Designing a nanobody against FlaF

The target is the flagellar biosynthesis regulator FlaF from Alphaproteobacteria. Its largely helical site mixes acidic and basic side chains with small nonpolar patches, so a binder must cover those patches while accommodating both kinds of charge.

Target sequence: MKNYAGPPLEGNPREAEAWALTQAALRMKDAAATADREAMLGAARLNWRLWTIIQAELLAPDCPLPMDIRSNVLSLSNFIDKHTVTFISDPRPERLDVLININRELAGGLYTRPADAPAATAAEDGAEPPAGPPPSIKTSV

Starting nanobody: QVQLVESGGALVQPGGSLRLSCAASGFTLRGAAARWYRQAPGKEREWVAGMDREGKIKSYEDSVKGRFTISRDDARNTVYLQMNSLKPEDTAVYYCNVLDEGSYWGQGTQVTVSS

Predicted starting complex, target first:
């Protein structure tokens, strides 16, 4: 399923965040396909705003998420910040691919309980180190 | 397992034409975005052409506009790049890329334009 059918019901913040992450990824995917500079920059900036909101929620004293999940997603948010700054200065379409993948993986994890996730390797990939992202056009196995 | 296999690369004289194919397996191209890249010796891989998820919007790098056409055949699960009026500067390894659940790359096919 590539698209989410409509926004989730009120009162489920994880579903709302997963939906928003998915919509931002789809917008970036369409822009990256055609390499339209303005569309790519707009999609990247929209995604950045979403991650700024996520980062603020994770840093709040009353965040209900377990510390290890908070730490992993904060590391991703730091990567998003650095990558997006670099992307805006030199917008190449393939550089959106990693942002698209991060959003998709996090959205999937928000819907799927860790015990129900296949092999857990996908969730670990979504928590990749904050520094040294993979080059944008290199092998994607 | 997702796999992309490019074919159709050849040695061709300037002014000639080639059609590259990119056959996808392990997923359906319908609803995926498709891109072609190329890498000339000693240069970075560069975007050449792309097509959105619906196949409605096609876009091209300036140096190939009017000469190259991206298309796809969802029934054959294949993306194409029709290359006309080939020039020596088009010499490169051409890579198919499909942007779906993730970003998937083929192994490339060599196009050489030389007298």
């Amino acid at each position: 399923m590539k698209n989410y059918a409509g926004p989730p019901l009120e009162g489920n913040p994880r579903e709302a965040e997963a939906w928003a992450l998915t919509q931002a990824a789809l917008r970036m995917k369409d822009a990256a396909a055609t390499a339209d500079r303005e569309a790519m920059l707009g999609a990247a900036r929209l995604n950045w705003r979403l991650w700024t909101i996520i980062q603020a929620e994770l840093l709040a004293p009353d965040c209900p998420l377990p510390m290890d999940i908070r730490s992993n997603v904060l590391s991703l948010s730091n990567f998003i910040d650095k990558h997006t700054v670099t992307f805006i200065s030199d917008p190449r379409p393939e550089r959106l691919d990693v942002l698209i993948n991060i959003n998709r993986e996090l959205a999937g994890g928000l819907y799927t309980r860790p015990a129900d996730a296949p092999a857990a390797t996908a969730a670990e990939d979504g928590a990749e180190p904050p520094a040294g992202p993979p080059p944008s056009i290199k092998t994607s196995v | 397992q997702v796999q992309l296999v490019e074919s159709g690369g050849a040695l061709v004289q300037p002014g000639g034409s080639l059609r590259l194919s990119c056959a996808a397996s392990g997923f359906t191209l319908r609803g995926a975005a498709a891109r072609w890249y190329r890498q000339a010796p000693g240069k970075e891989r560069e975007w050449v052409a792309g097509m959105d998820r619906e196949g409605k919007i096609k876009s091209y790098e300036d140096s190939v506009k009017g000469r190259f056409t991206i298309s796809r055949d969802d029934a054959r699960n294949t993306v194409y790049l029709q290359m006309n009026s080939l020039k020596p500067e088009d010499t490169a390894v051409y890579y198919c890329n499909v942007l779906d659940e993730g970003s998937y790359w083929g192994q490339g096919t060599q196009v050489t334009v030389s007298s």

Every structure and verdict here comes from computational prediction, not from an assay. Numbering is sequential along each chain, not by antibody convention. Residues belong to the binder unless marked as the target's. Each candidate is made from, and compared with, the template, the best design so far.

1. Leu99 in CDR3 rests against target Lys29 and Asp97, and Ser103 hydrogen-bonds to that aspartate. Would Leu99Phe/Ser103Arg count as affinity-maturing? Prediction: no, it erodes affinity severely. No reliable pose emerges; the larger side chains may crowd this patch.

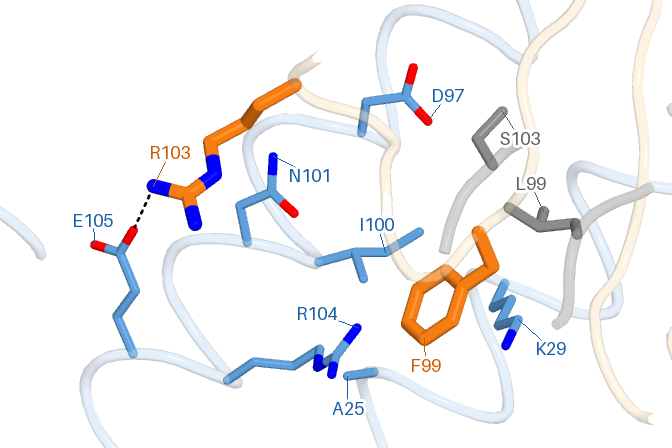
Leu99Phe/Ser103Arg near target Lys29 and Asp97, with old side chains gray, new ones orange and target residues blue. Throughout, dashed lines are the polar contacts of just the one model drawn; a bond that most other predictions lack is treated as absent in the text.

2. Ala32 (CDR1) and Gly102 (CDR3) have no steady contacts, while Asp52 (CDR2) grazes target Ala33 and Thr34. What is the expected effect of Ala32Glu/Asp52Asn/Gly102Arg? Prediction: diminished binding. Glu32 pairs with target Lys29, Asn52 meets target Asp30, and Arg102 brushes target Asn101. The binder shifts and its Ala33 leaves target Ala33, perhaps outweighing the new salt bridge.

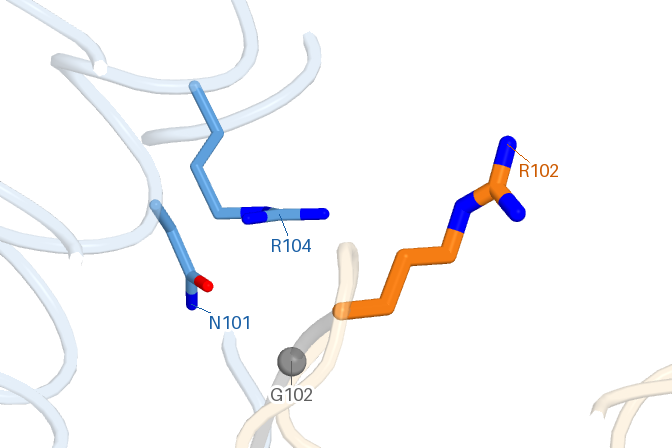
Gly102Arg near target Asn101 and Arg104.

3. Leu29 (CDR1) lacks steady contacts, Asp52 grazes the target, and Ile57 (CDR2) leans on target Thr34. True or false: Leu29Val/Asp52Asn/Ile57Lys weakens binding. Prediction: false; it binds about as well, and the template stays. Val29 stays clear, and Asn52 and Lys57 touch only lightly. Arg35 gains a hydrogen bond to the target Pro93 backbone, possibly offsetting lost packing.

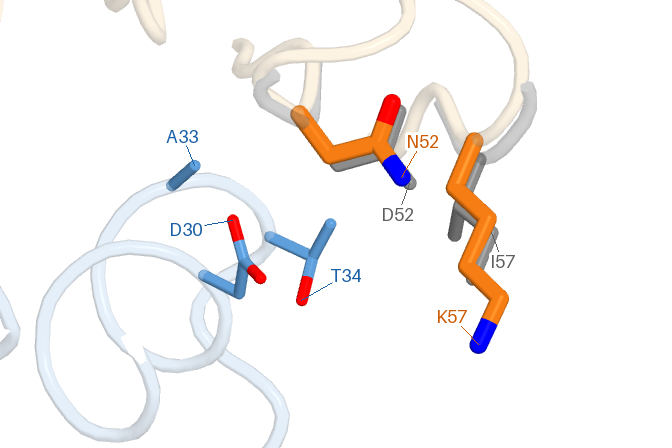
Asp52Asn/Ile57Lys near target Asp30, Ala33 and Thr34.

4. In CDR1, Gly31 has no steady partner and Ala33 sits against target Ala33; Leu99 contacts target Lys29 and Asp97. Is binding stronger or weaker with Gly31Thr/Ala33Asn/Leu99Val? Prediction: much weaker. The complex cannot be modelled confidently. Asparagine may suit the nonpolar contact poorly, and valine may be too short.

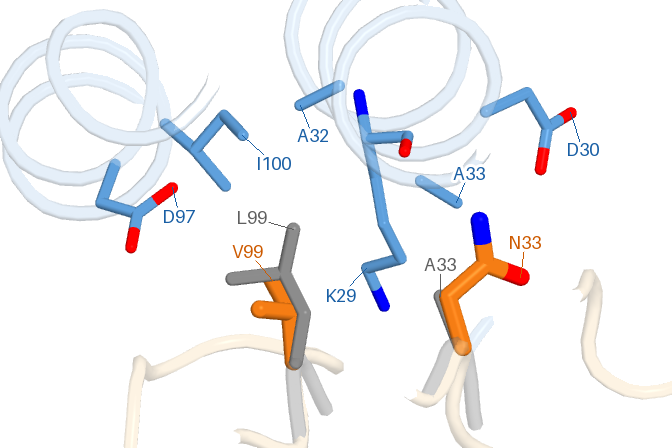
Ala33Asn/Leu99Val overlaid on the template's pose, near target Lys29, Ala33 and Asp97.

5. Ala33 meets target Ala33, while Arg53 (CDR2) lies against target Lys29 and pairs with target Asp30. Say whether Ala33Trp/Arg53Tyr raises binding. Prediction: it lowers it sharply. No dependable pose results, plausibly because tryptophan overfills a space suited to alanine.

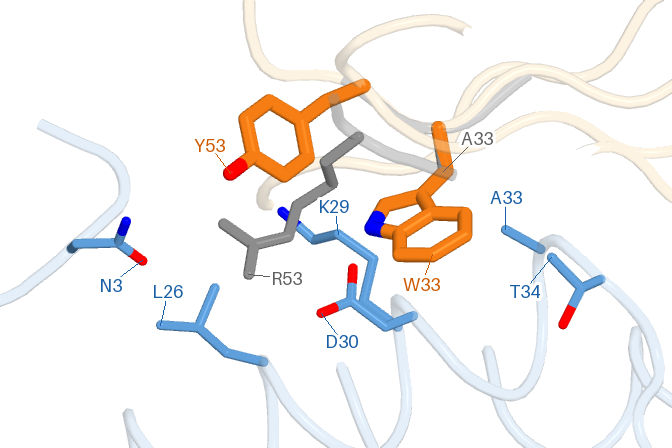
Ala33Trp/Arg53Tyr overlaid on the template's pose, near target Lys29, Asp30 and Ala33.

6. Arg35 (CDR1) contacts target Ala33 and pairs with target Asp97, Arg53 pairs with target Asp30, and Asp100 (CDR3) skims target Lys29. Does Arg35Gly/Arg53Met/Asp100Tyr bind less well than the template? Prediction: yes, far less well. Its placement is uncertain, and removing two salt-bridging arginines together is a likely cause.

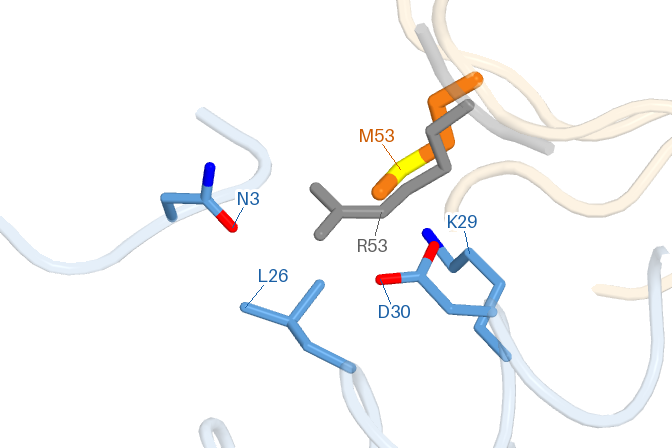
Arg53Met overlaid on the template's pose, near target Leu26, Lys29 and Asp30.

7. Ala34 (CDR1) and Asp52 lightly touch target Ala33, and Gly102 has no steady partner. Would Ala34Val/Asp52Asn/Gly102Arg mature affinity? Prediction: yes, and it becomes the template. Val34 makes no steady contact, Asn52 grazes target Asp30 and Ala33, and Arg102 grazes target Asn101. In the shifted pose, Ala33 and Asp100 engage target Lys29, and the Glu101 backbone bonds to target Asn101. Candidate 2 shares two of these substitutions, suggesting that Val34 helps indirectly, that Glu32 hurts, or both.

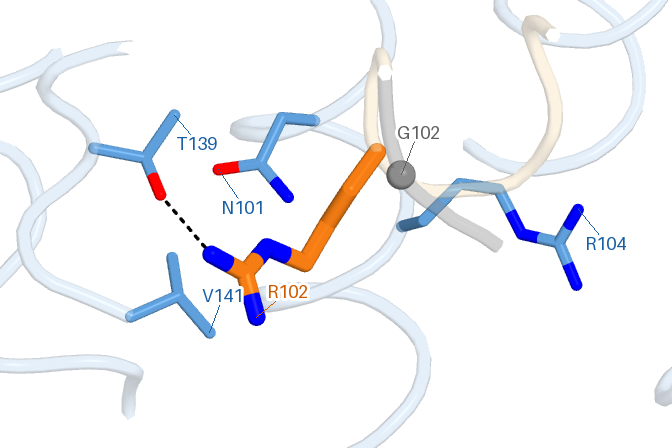
Gly102Arg near target Asn101 and Arg104.

8. Val34 has no steady contact, Asp100 pairs with target Lys29, and Glu101 (CDR3) with target Arg104. How should Val34Ala/Asp100Gly/Glu101Tyr affect binding? Prediction: it should diminish it. Ala34 skims target Ala33, and Gly100 and Tyr101 make backbone hydrogen bonds. Both salt bridges vanish and Arg102 lies near the like-charged target Arg104, so the penalty is probably partly electrostatic.

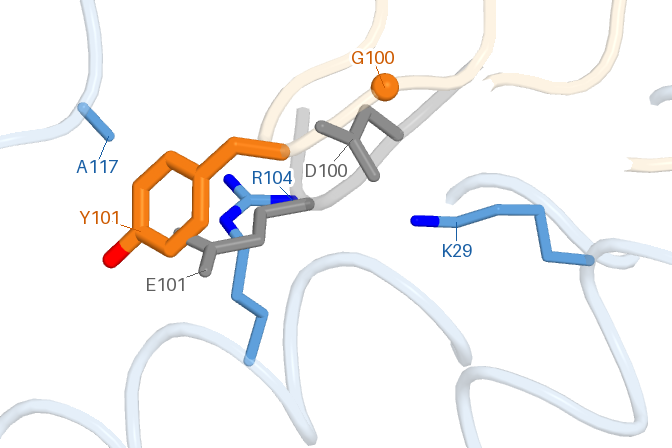
Asp100Gly/Glu101Tyr near target Lys29 and Arg104, with the template overlaid on the new pose.

9. Asn52 grazes target Asp30 and Ala33, Asn97 (CDR3) grazes target Asp97, and Glu101 pairs with target Arg104. True or false: with Asn52Thr/Asn97Tyr/Glu101Tyr, the binder falls short of the template. Prediction: true, by a wide margin. No credible pose forms. Candidate 8 keeps a pose with Tyr101, so the other substitutions may add to the damage.

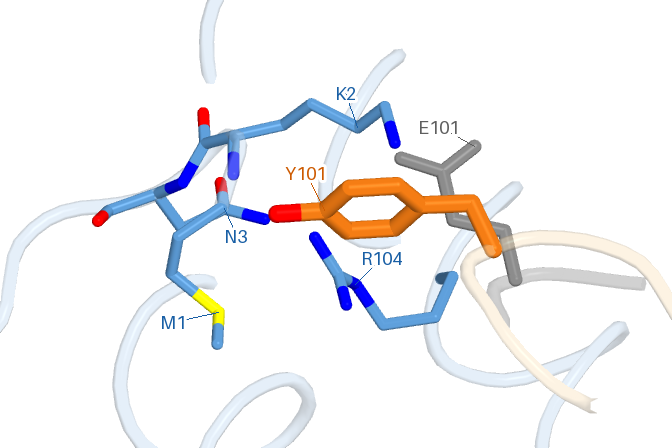
Glu101Tyr overlaid on the template's pose, near target Arg104.

10. In CDR2, Gly50 just reaches target Ala33, and Ser59 hydrogen-bonds to the target Thr34 backbone. Stronger or weaker with Gly50Pro/Ser59Asn? Prediction: far weaker. The binder has no clear placement. Proline may distort the strand, and asparagine may be too long to preserve the hydrogen bond.

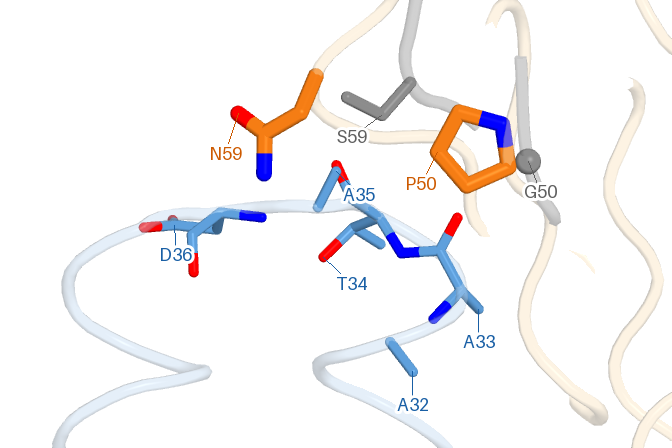
Gly50Pro/Ser59Asn overlaid on the template's pose, near target Ala33 and Thr34.

11. Arg53 contacts target Leu26 and pairs with target Asp30, while Ile57 rests on target Thr34. Say whether Arg53Glu/Ile57Lys raises binding. Prediction: it does, and it becomes the template. Lys57 takes over the salt bridge to target Asp30, although Glu53 sits unfavorably near that same acid. Lys57 forms no such bridge in candidate 3, so removing Arg53 may free the aspartate for it.

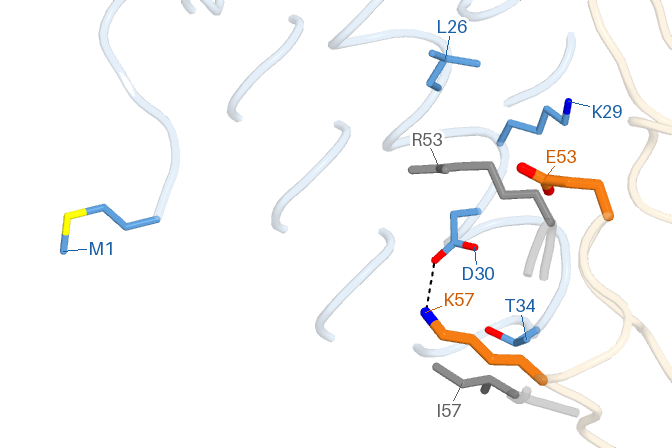
Arg53Glu/Ile57Lys near target Leu26, Asp30 and Thr34.

12. Asp100 and Glu101 pair with target Lys29 and Arg104, and Tyr104 (CDR3) lies on target Ile137. Does Asp100Glu/Glu101Leu/Tyr104Trp bind less well? Prediction: yes. Glu100 only brushes target Lys29 and Ile100, Leu101 contacts target Arg104 without pairing charges, and Trp104 skims target Ala127. The lost salt bridges probably matter; even keeping an acid at 100 does not preserve that pairing here.

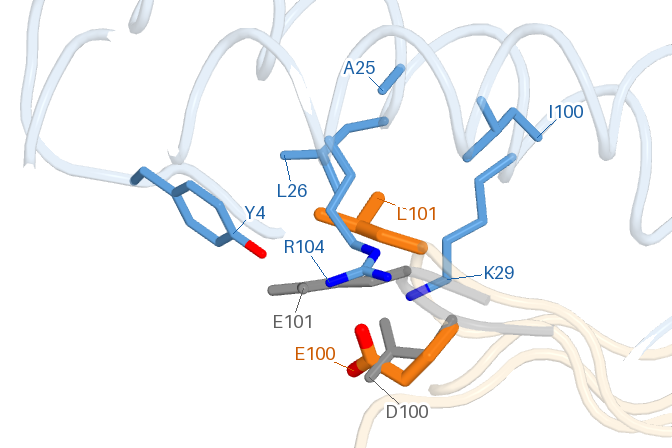
Asp100Glu/Glu101Leu near target Lys29, Ile100 and Arg104, with the template overlaid on the new pose.

13. Leu99 nestles among target Lys29, Asp97 and Ile100, and Ser103 hydrogen-bonds to target Asp97. Is Leu99Gln/Ser103Thr affinity-maturing? Prediction: no, affinity drops steeply. Gln99 still contacts target Ile100, but the pose shifts and both new residues hydrogen-bond to target Asn101. These bonds apparently cannot replace the original fit around target Asp97.

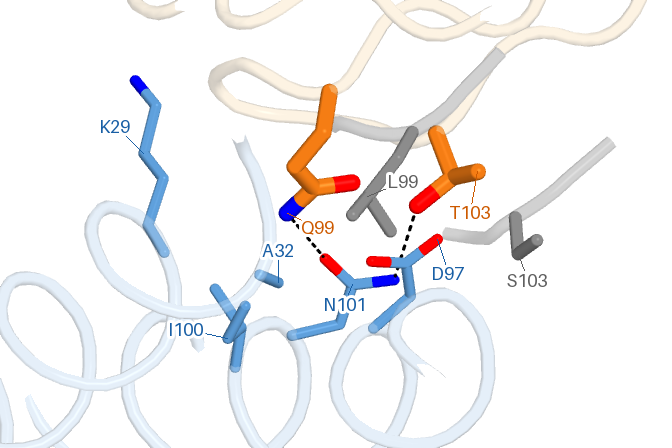
Leu99Gln/Ser103Thr near target Asp97, Ile100 and Asn101.

14. Arg30 (CDR1) has no steady partner, Glu53 lies near target Asp30, and Asp100 pairs with target Lys29. What effect is expected from Arg30Ser/Glu53Arg/Asp100Ala? Prediction: reduced binding. Ser30 stays clear, while Arg53 reclaims target Asp30 and Lys57 turns to target Asp36. Ala100 holds target Lys29 only through its backbone, and Ala33 leaves target Ala33; these losses may outweigh the arginine's gains.

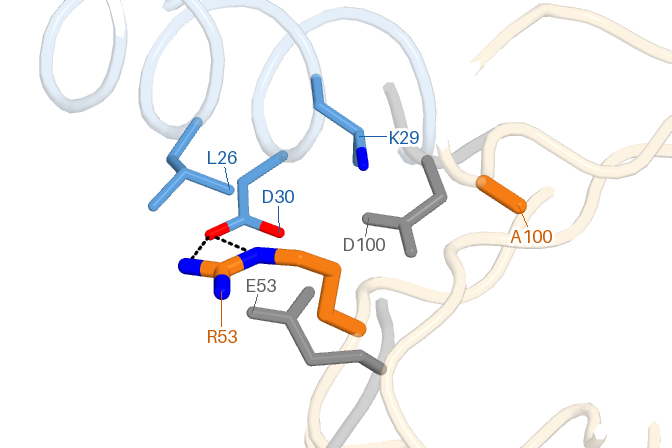
Glu53Arg/Asp100Ala near target Leu26, Lys29 and Asp30, with the template overlaid on the new pose.

15. Asn52 skims target Asp30 and Ala33, Glu101 pairs with target Arg104, and Arg102 now pairs with target Glu105. True or false: Asn52Asp/Glu101Tyr/Arg102Gly weakens binding. Prediction: true. Asp52 grazes only target Ala33, Tyr101 lies against target Ala25 and Arg104, and Gly102 has no steady contact. Both salt bridges disappear, as does Lys57's, and aromatic packing seemingly cannot compensate.

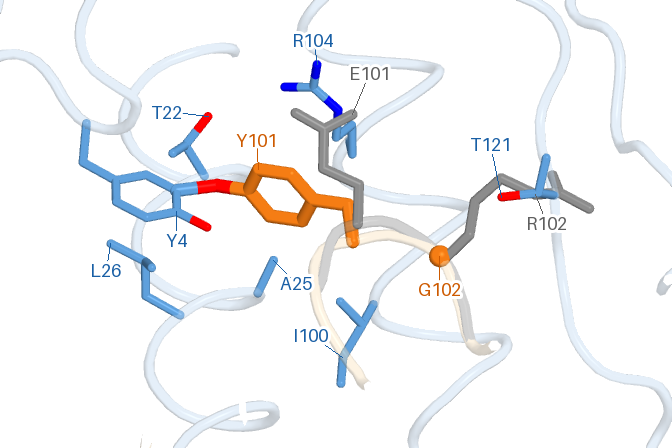
Glu101Tyr/Arg102Gly near target Ala25 and Arg104, with the template overlaid on the new pose.

16. Arg35 touches target Ala33 and pairs with target Asp97, and Tyr104 rests on target Ile137. Stronger or weaker with Arg35Leu/Tyr104Met? Prediction: much weaker. No trustworthy pose remains. As in candidate 6, losing the charge opposite target Asp97 is a plausible cause, though Met104 may contribute.

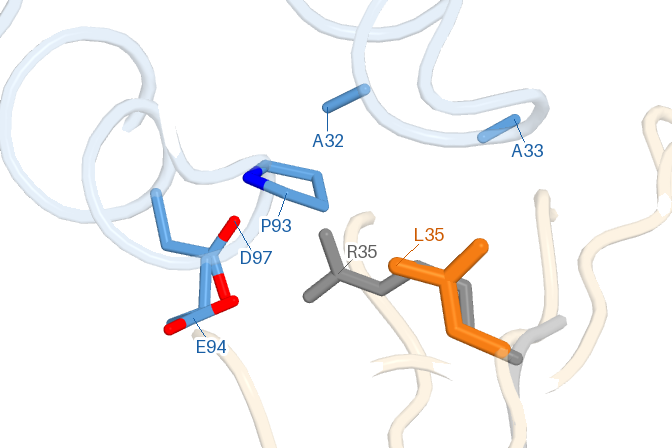
Arg35Leu overlaid on the template's pose, near target Ala33, Pro93 and Asp97.

The best design is candidate 11, carrying Ala34Val/Asp52Asn/Arg53Glu/Ile57Lys/Gly102Arg. It has a confidently modelled interface and is predicted to bind far better than the starting nanobody.

Final sequence: QVQLVESGGALVQPGGSLRLSCAASGFTLRGAAVRWYRQAPGKEREWVAGMNEEGKKKSYEDSVKGRFTISRDDARNTVYLQMNSLKPEDTAVYYCNVLDERSYWGQGTQVTVSS

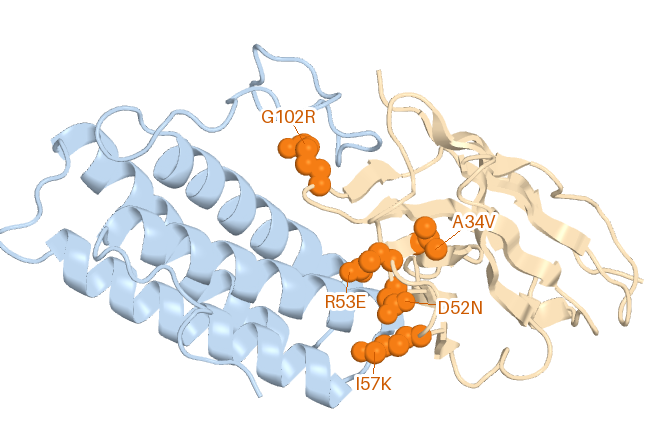
The final complex, with the target pale blue, the binder pale orange and side chains that differ from the start as orange spheres.

The predictions favor matched charges across this site: Arg35 opposite target Asp97, Lys57 opposite target Asp30, and the CDR3 run of Asp100, Glu101 and Arg102 opposite target Lys29, Arg104 and Glu105. They also favor compact side chains at the close contacts: Ala33 against target Ala33, Ser59 at target Thr34, and Ser103 at target Asp97, with nonpolar Leu99 nearby. Tyr104 covers target Ile137. The framework, never varied here, contributes Tyr37 at target Glu94, Glu44 at target Arg92, and Trp47 over target Thr34, Ala35 and Pro93.

The predictions disfavor removing the charge at 35, 100 or 101, enlarging residue 33, replacing Leu99, or pairing Pro50 with Asn59. Because every candidate combines substitutions, these preferences for individual positions remain inferences.